Scientist: The target is a response regulatory domain-containing protein from unclassified Chloroflexota.

Target sequence: MIKLMIADDDAKVRSAINLLLDQDRACWQVIAEVRNVNELFLMVEQENPQLLLLDWELPEECCGDKRPPYFCLKDRIHHLREINPNLYIIVLSSKPQVKSEAMEAGANSFVSKGDPPEIFLNALYTICEKPSEYLIGPSKKKSAYGNFAPILL

Starting minibinder: GEEEEDASVYRFLFQLIAAALRIKLEKLKKSGDSEKNAEALKQIKKQLEELMALANDYYESGGDGDGDDEAHDEEFDSLARKIMYQLGIIR

Structure prediction before any mutation:
Amino acid sequence: MIKLMIADDDAKVRSAINLLLDQDRACWQVIAEVRNVNELFLMVEQENPQLLLLDWELPEECCGDKRPPYFCLKDRIHHLREINPNLYIIVLSSKPQVKSEAMEAGANSFVSKGDPPEIFLNALYTICEKPSEYLIGPSKKKSAYGNFAPILL
Amino acid sequence: GEEEEDASVYRFLFQLIAAALRIKLEKLKKSGDSEKNAEALKQIKKQLEELMALANDYYESGGDGDGDDEAHDEEFDSLARKIMYQLGIIR
């Protein structure tokens, strides 16, 4: 079973993802769900997940009326890789146009929330079928998207 | 901006729930127990029809931004919980 963490502020999104993942209980174990960046870093260190579903717009709890310019996706992924260098990260976003930025920030894969569900399902199925190809790190295998192998993290 | 993001999130939710129901349907067809499958298939078909009706209501409203969005959220949550309960995913 692959240890998976969900990072998204929307409880409905987390429930729908759990519904989908529960259809393949042999593959997935959801070990934590987090709603903000502080919980994300804490729980990744504590639980050591293999796969992270990371919402692009995950909020910072302590910065409600202040801009958090220091916590863009690139900075978040950089910090996650300091905690767990082998963490496989799928970025989810309602904005399909940010795919290139997400991949340059160090995401292993990207799924738009507006895409057909087959895109998300295929990303999950590919990992479930060959976990050793995706969960060991990019230096030993080609990523599911092939063309992002040069991203160094 | 933010209103486009909300509509995209609801589309994502509907698509994930529909995909989960389709996967469940395919597993029931493979199990070969036609009598239990017939009742389960009827329930899944009804749930898919309810989901599609809710999605059509949501898209027709166009996200007009008043308090009706909270009513749509509660209706969606109720339907999603009902489906998850009937599929045996919660409790």

Colleague: Every structure and change in binding here is predicted, not measured.

Scientist: Gln15, in the binder's first helix, rests against target Pro117. Is predicted binding diminished in the Gln15Asp mutant?

Colleague: No, it is enhanced, and the edit is kept. The shorter, negatively charged aspartate still meets Pro117, so the contacts don't explain the gain.

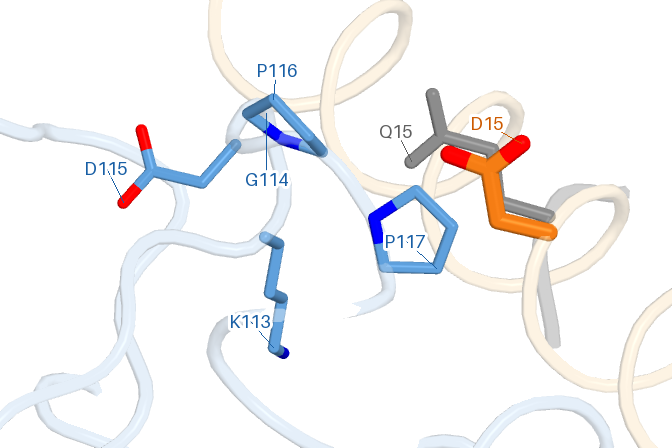
Gln15Asp beside target Lys113 through Pro117, with the old side chain gray, the new one orange and target residues blue. Each close-up shows one of several predicted models, with close polar atoms joined by dashes; the discussion ignores those that don't recur across predictions.

Scientist: In the same helix, Leu13 touches target Lys12 and Val13, and Lys27 hydrogen-bonds to target Gln23's backbone. Would Leu13Ser with Lys27Asn strengthen the modelled grip?

Colleague: Yes, and both edits carry forward. Ser13 hydrogen-bonds to the backbone of target Lys12 and Val13, Asn27 has no lasting contact, and binder Leu16 gains target Leu20. A hydroxyl may suit that backbone, but neither edit can be credited alone.

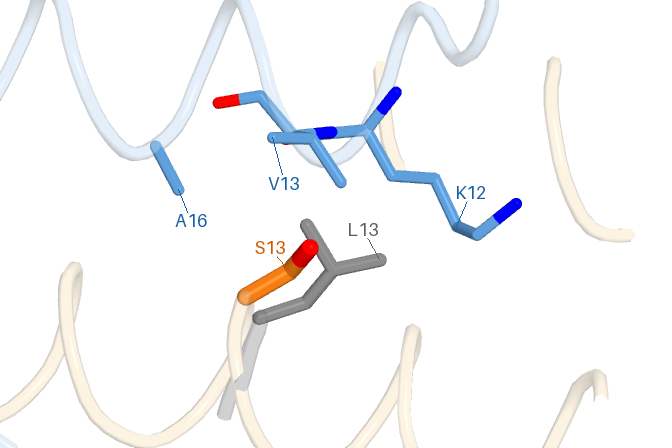
Leu13Ser with target Lys12, Val13 and Ala16.

Scientist: Phe12, also in the first helix, lies against target Val13, Lys113 and Phe120. Tell me if Phe12Thr compromises binding.

Colleague: Yes, predicted binding is severely compromised, with no reliable placement of the binder. Threonine is probably too small and polar to replace the ring. Phe12 stays.

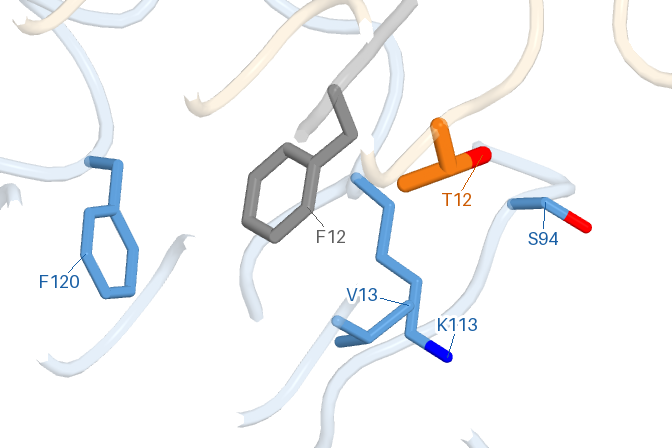
Phe12Thr among target Val13, Ser94, Lys113 and Phe120.

Scientist: Asp77, in the binder's third helix, grazes target Lys12. Quick question: does Asp77Glu make it bind better?

Colleague: No, computed binding stays about the same, so the edit is dropped. The longer acid brushes target Ala11 instead, forming no salt bridge.

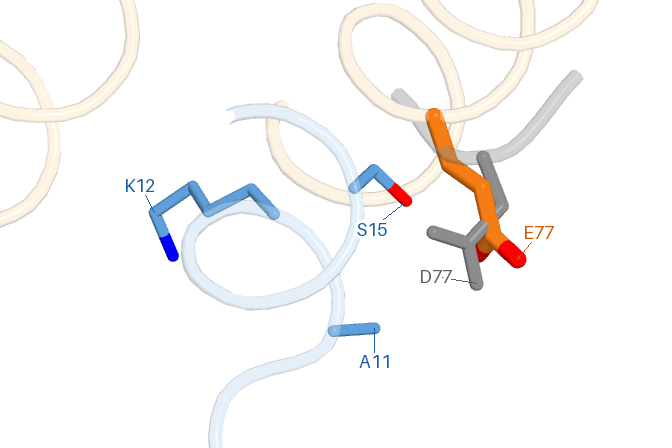
Asp77Glu near target Ala11, Lys12 and Ser15.

Scientist: Should I expect a boost from Asp77Val, removing that charge beside target Lys12?

Colleague: No, expect little change, and Asp77 remains. Valine settles against target Ala11 and Lys12 as the binder shifts. With acidic and nonpolar side chains faring alike, this position seems to contribute little.

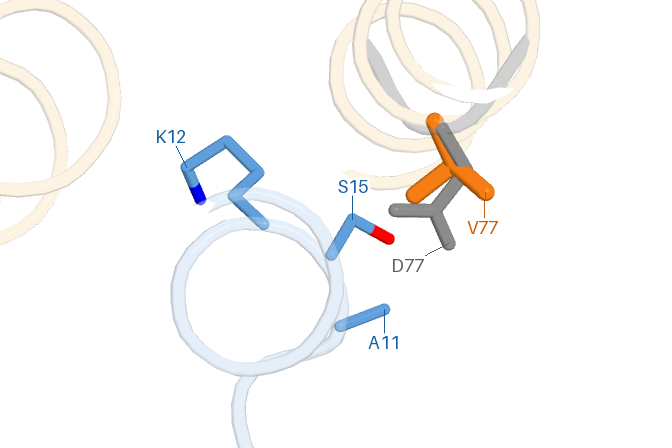
Asp77Val near target Ala11, Lys12 and Ser15, with the old binder laid onto the new pose.

Scientist: Ile23, late in the first helix, contacts target Gln23 and Tyr134. Say whether Ile23Val hurts or helps.

Colleague: It hurts predicted binding, so isoleucine stays. Valine keeps target Gln23 but loses Tyr134, and binder Leu16 loses target Leu20. Isoleucine's extra carbon may help seat this end of the helix.

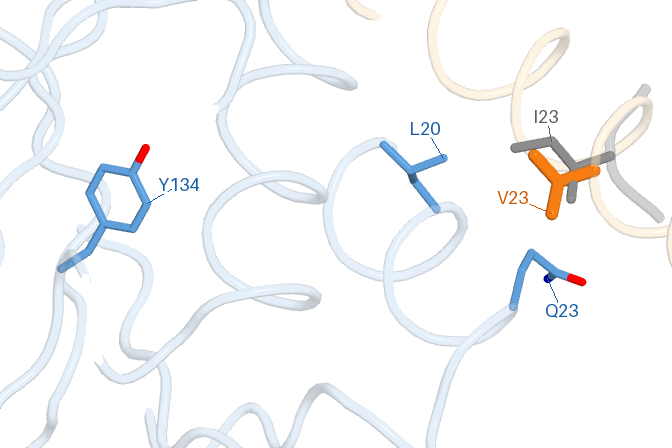
Ile23Val with target Leu20, Gln23 and Tyr134.

Scientist: Back to binder Phe12, against target Val13, Lys113 and Phe120. Is binding diminished in the Phe12Val mutant?

Colleague: Yes, greatly in the prediction, which yields no dependable bound arrangement. The edit is discarded. Valine is nonpolar yet fares like threonine, suggesting that the ring's size or shape matters too.

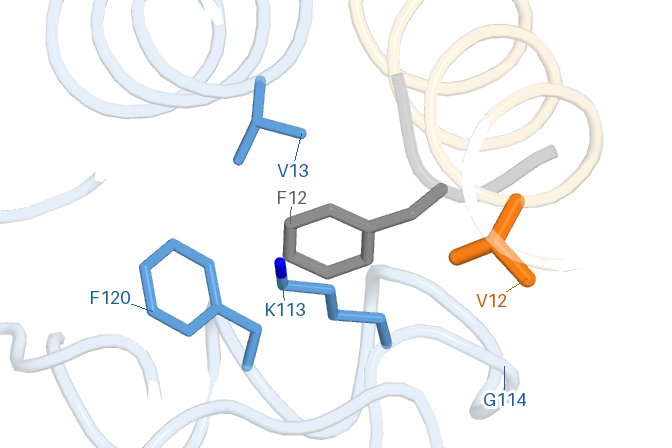
Phe12Val among target Val13, Lys113, Gly114 and Phe120.

Scientist: Glu5, at the start of the first helix, just brushes target Ser94. Would Glu5Gln strengthen the grip?

Colleague: No, modelled binding stays roughly where it was, and the edit isn't kept. Gln5 makes a backbone hydrogen bond with target Ser94 and touches Lys95, but these additions apparently count for little.

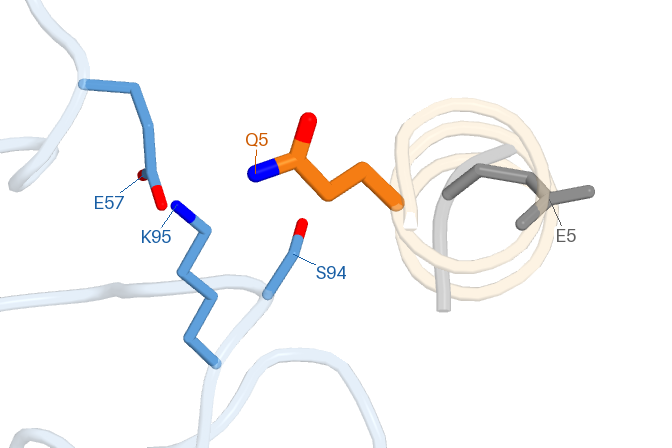
Glu5Gln near target Glu57, Ser94 and Lys95.

Scientist: Neighboring Glu4 sits in a binder loop without lasting target contact. Tell me if Glu4Gln compromises binding.

Colleague: No, predicted binding is intact, though no better, so Glu4 remains. Glutamine doesn't engage the target either, which probably explains why losing the charge matters so little.

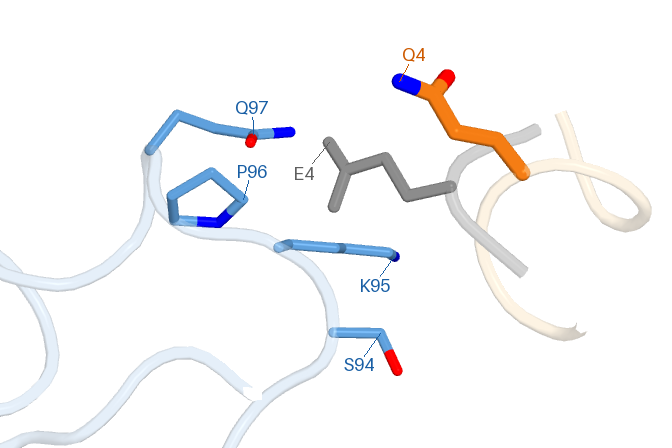
Glu4Gln near target Ser94, Lys95, Pro96 and Gln97.

Scientist: Binder Glu5 grazes target Ser94, while Glu74 and Leu87 in the third helix have no persistent target partners. Do Glu5Gly, Glu74Ala and Leu87Ala together make it bind better?

Colleague: Yes, computed binding goes up, and this becomes the best design so far. Gly5 still skims Ser94, Ala74 stays clear, Ala87 brushes target Asp22, and binder Lys24 gains target Gln23. Trimming peripheral side chains may ease the fit, but their individual effects can't be separated.

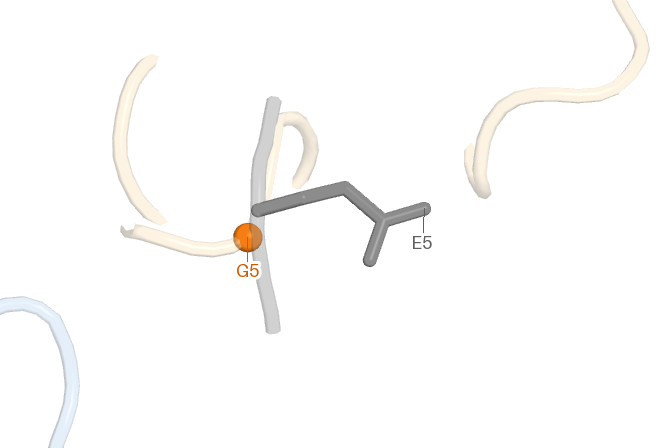
Glu5Gly, with no target residue close enough to be drawn.

Scientist: Leu16, midway along the first helix, nestles among target Ala16, Ile17, Leu20 and Phe120. Should I expect Leu16Ile to boost binding?

Colleague: No, expect about the same, so leucine stays. Isoleucine trades target Ile17 for Pro117 and keeps the rest. This nonpolar patch seems to accept either shape.

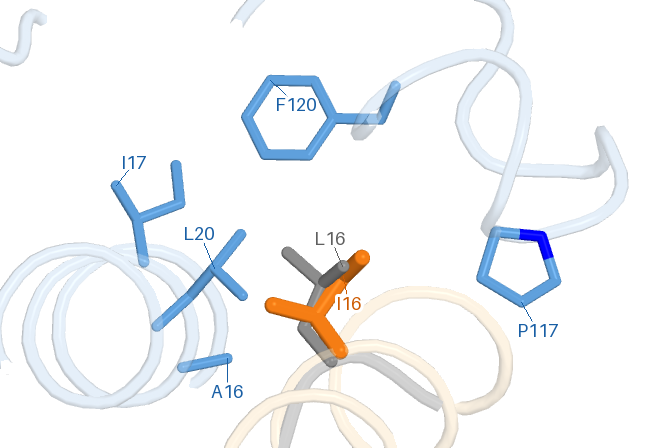
Leu16Ile among target Ala16, Ile17, Leu20, Pro117 and Phe120.

Scientist: Binder Phe12 now touches target Val13, Ile17, Lys113 and Phe120, and Ala20, further along that helix, meets target Leu19 and Leu20. Say whether Phe12His with Ala20Ser hurts or helps.

Colleague: It hurts predicted binding badly, leaving the binder's position uncertain, and neither edit is kept. Both bring polar groups to largely nonpolar surfaces. The other Phe12 mutants make histidine a suspect, but serine could contribute.

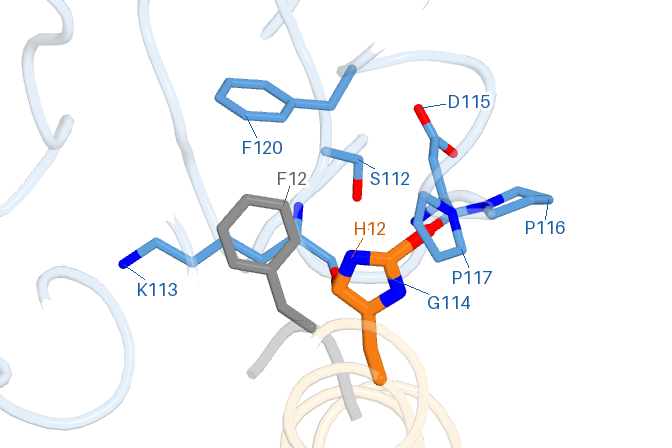
Phe12His beside target Ser112 through Pro117 and Phe120.

Scientist: Take binder Leu16 again, among target Ala16, Ile17, Leu20 and Phe120. Is binding diminished in the Leu16Glu mutant?

Colleague: Yes, sharply in the prediction, with no trustworthy complex, so Leu16 remains. Since isoleucine is tolerated, the likely cost is burying a charge among nonpolar side chains.

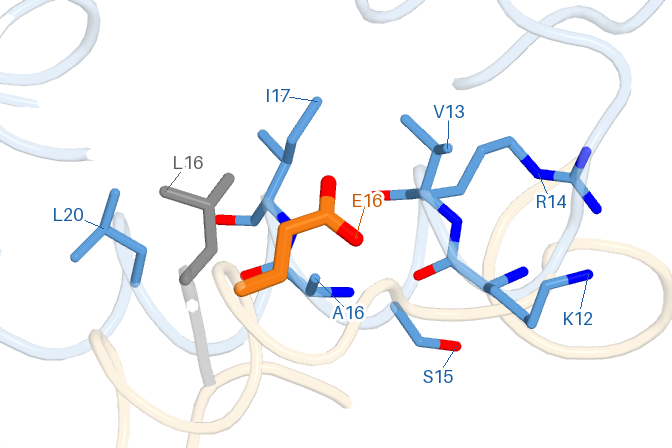
Leu16Glu near target Val13, Ala16, Ile17 and Leu20, with the mutant laid onto the earlier design's pose.

Scientist: Binder Ser13 sits against target Lys12. Would Ser13His strengthen the grip?

Colleague: No, modelled binding hardly moves, and serine stays. Histidine touches target Lys12 and Val13 and hydrogen-bonds to Val13's backbone. The binder shifts: its Asn27 bonds to target Gln23's backbone, Asp77 forms a salt bridge with target Lys12, and Met84 reaches target Ala16. But binder Tyr10, Leu16 and Ile17 each lose a partner, so gains and losses may cancel.

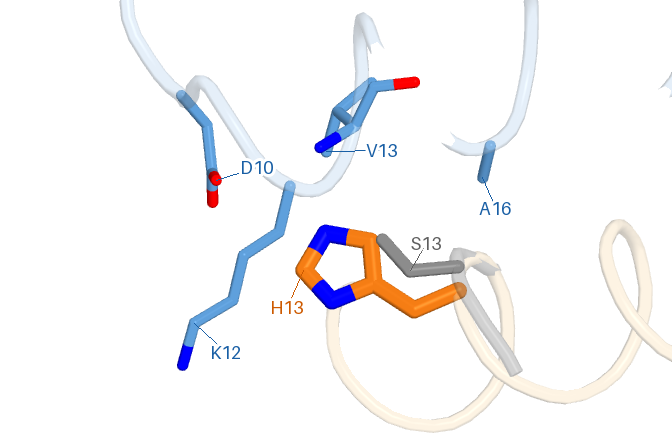
Ser13His with target Asp10, Lys12, Val13 and Ala16.

Scientist: Ile83, in the third helix, leans on target Leu19. Tell me if Ile83Leu compromises binding.

Colleague: It doesn't; it strengthens predicted binding, giving a new best design so far. Leu83 meets the same Leu19 while the binder repositions. Leucine's different branching may fit better, and it generally favors helices, though the contacts alone don't settle the cause.

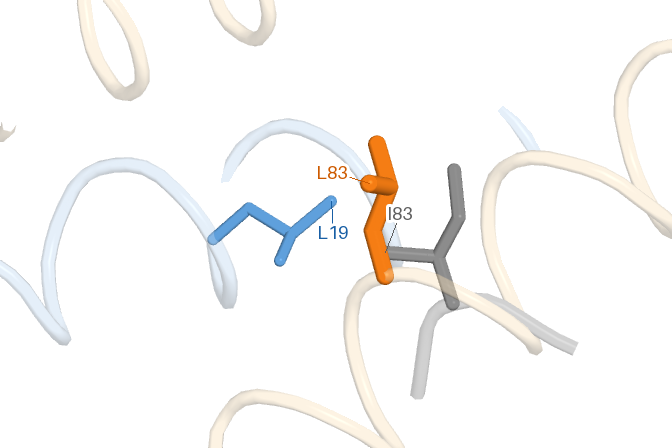
Ile83Leu with target Leu19.

Scientist: In that design, binder Ser13 touches target Lys12 and hydrogen-bonds to target Val13's backbone. Does Ser13Gln make it bind better?

Colleague: No, it is computed to bind far worse, and the edit is dropped. Glutamine touches both residues but lacks the hydrogen bond. Binder Asp77 gains target Lys12, while Tyr10 loses it and Leu16 loses target Leu20 and Pro117. Size alone seems an unlikely cause, since histidine is tolerated; the backbone bond that serine and histidine can both make may matter.

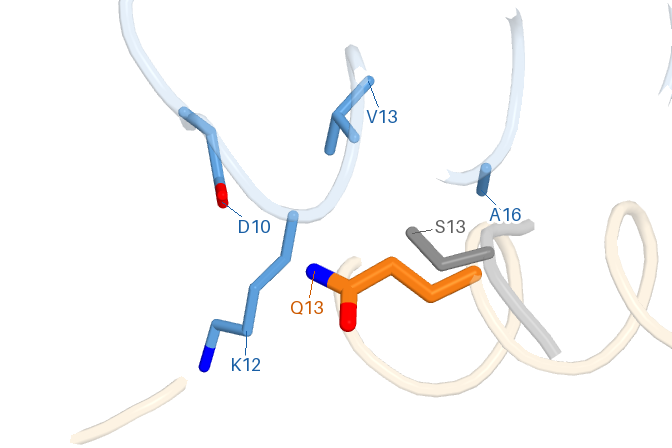
Ser13Gln with target Asp10, Lys12, Val13 and Ala16.

Scientist: Binder Ala20 rests against target Leu19, Leu20 and Gln23. Should I expect Ala20Gly to boost binding?

Colleague: No, expect no real change, and alanine stays. Glycine only skims target Leu20 and Gln23, but binder Lys24 gains a salt bridge with target Asp22, perhaps offsetting the lost methyl group.

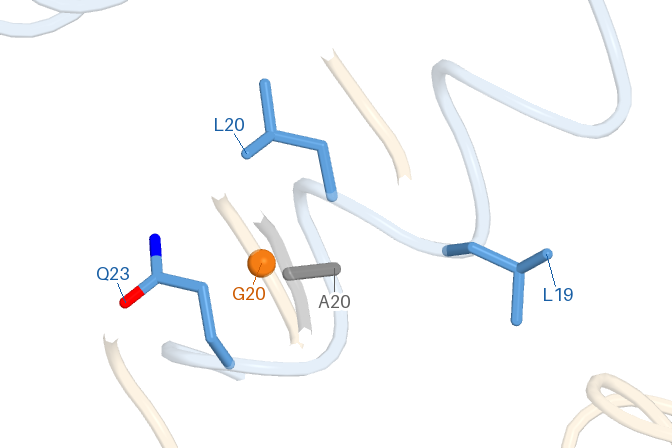
Ala20Gly with target Leu19, Leu20 and Gln23.

Scientist: In the first helix, Gly5 grazes target Ser94, Phe14 has no regular target contact, and Ala20 meets target Leu19, Leu20 and Gln23. Say whether Gly5Asn, Phe14Ile and Ala20Leu together hurt or help.

Colleague: They hurt predicted binding greatly, and none is kept. Asn5 and Ile14 don't engage the target, and the new leucine misses target Leu19. The binder shifts, and its Leu16 loses target Ile17, Leu20 and Pro117. Binder Glu4 hydrogen-bonds to target Ser94 but nears the like-charged Glu57, while binder Asp73 reaches target Ala11. Bulk at position 20 may pry the helix away, though the other edits could share the blame.

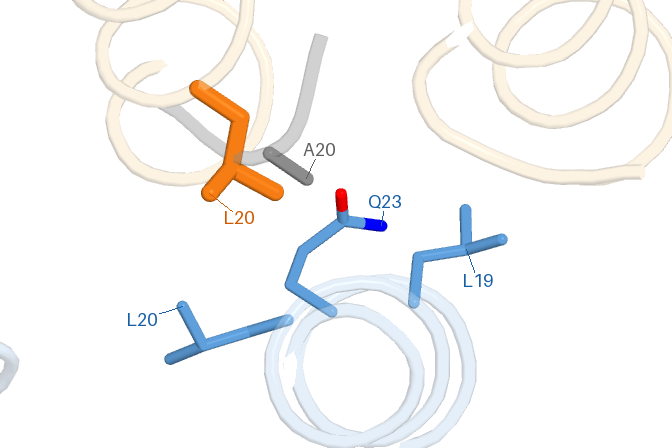
Ala20Leu with target Leu19, Leu20 and Gln23.

Scientist: Which design comes out best overall?

Colleague: The one combining Glu5Gly, Leu13Ser, Gln15Asp, Lys27Asn, Glu74Ala, Ile83Leu and Leu87Ala. It is predicted to bind far better than the start, with a confidently modelled interface.

Final sequence: GEEEGDASVYRFSFDLIAAALRIKLENLKKSGDSEKNAEALKQIKKQLEELMALANDYYESGGDGDGDDEAHDAEFDSLARKLMYQAGIIR

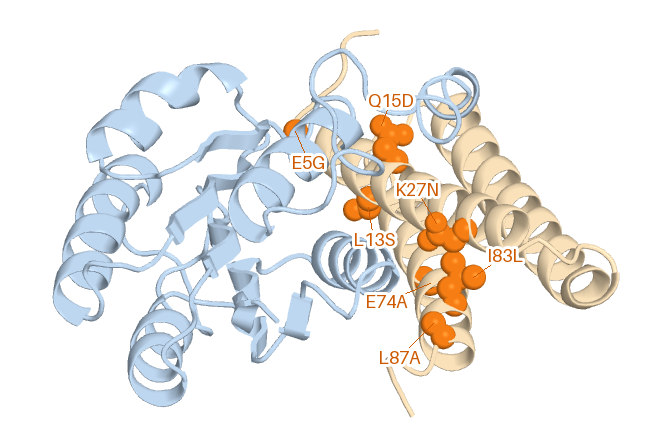
The whole final complex, with the target pale blue, the binder pale orange and side chains that differ from the start as orange spheres.

Scientist: What does this target want from a binder?

Colleague: The predictions favor a first helix with a nonpolar core: phenylalanine at 12 against target Val13, Lys113 and Phe120, and leucine or isoleucine at 16 against target Ala16, Leu20 and Phe120. Around that core, they favor serine at 13, bonding to target Val13's backbone, with histidine tolerated; aspartate over glutamine at 15; and isoleucine over valine at 23. Alanine or glycine serves at 20.

In the third helix, they favor leucine over isoleucine at 83, which joins binder Ile17, Met84 and Ile89 around target Leu19. Binder Asp73 forms a salt bridge with target Lys12, and the second helix's Met52 and Tyr59 touch the target's last residues, but those positions are untested. Binder positions 4, 5 and 77 look permissive, and extra contacts there need not improve predicted binding.

The predictions argue against shrinking binder Phe12 or Ile23, putting an acid at 16, or using glutamine at 13. Histidine at 12 and serine or leucine at 20 also look risky, though they appear only alongside other edits.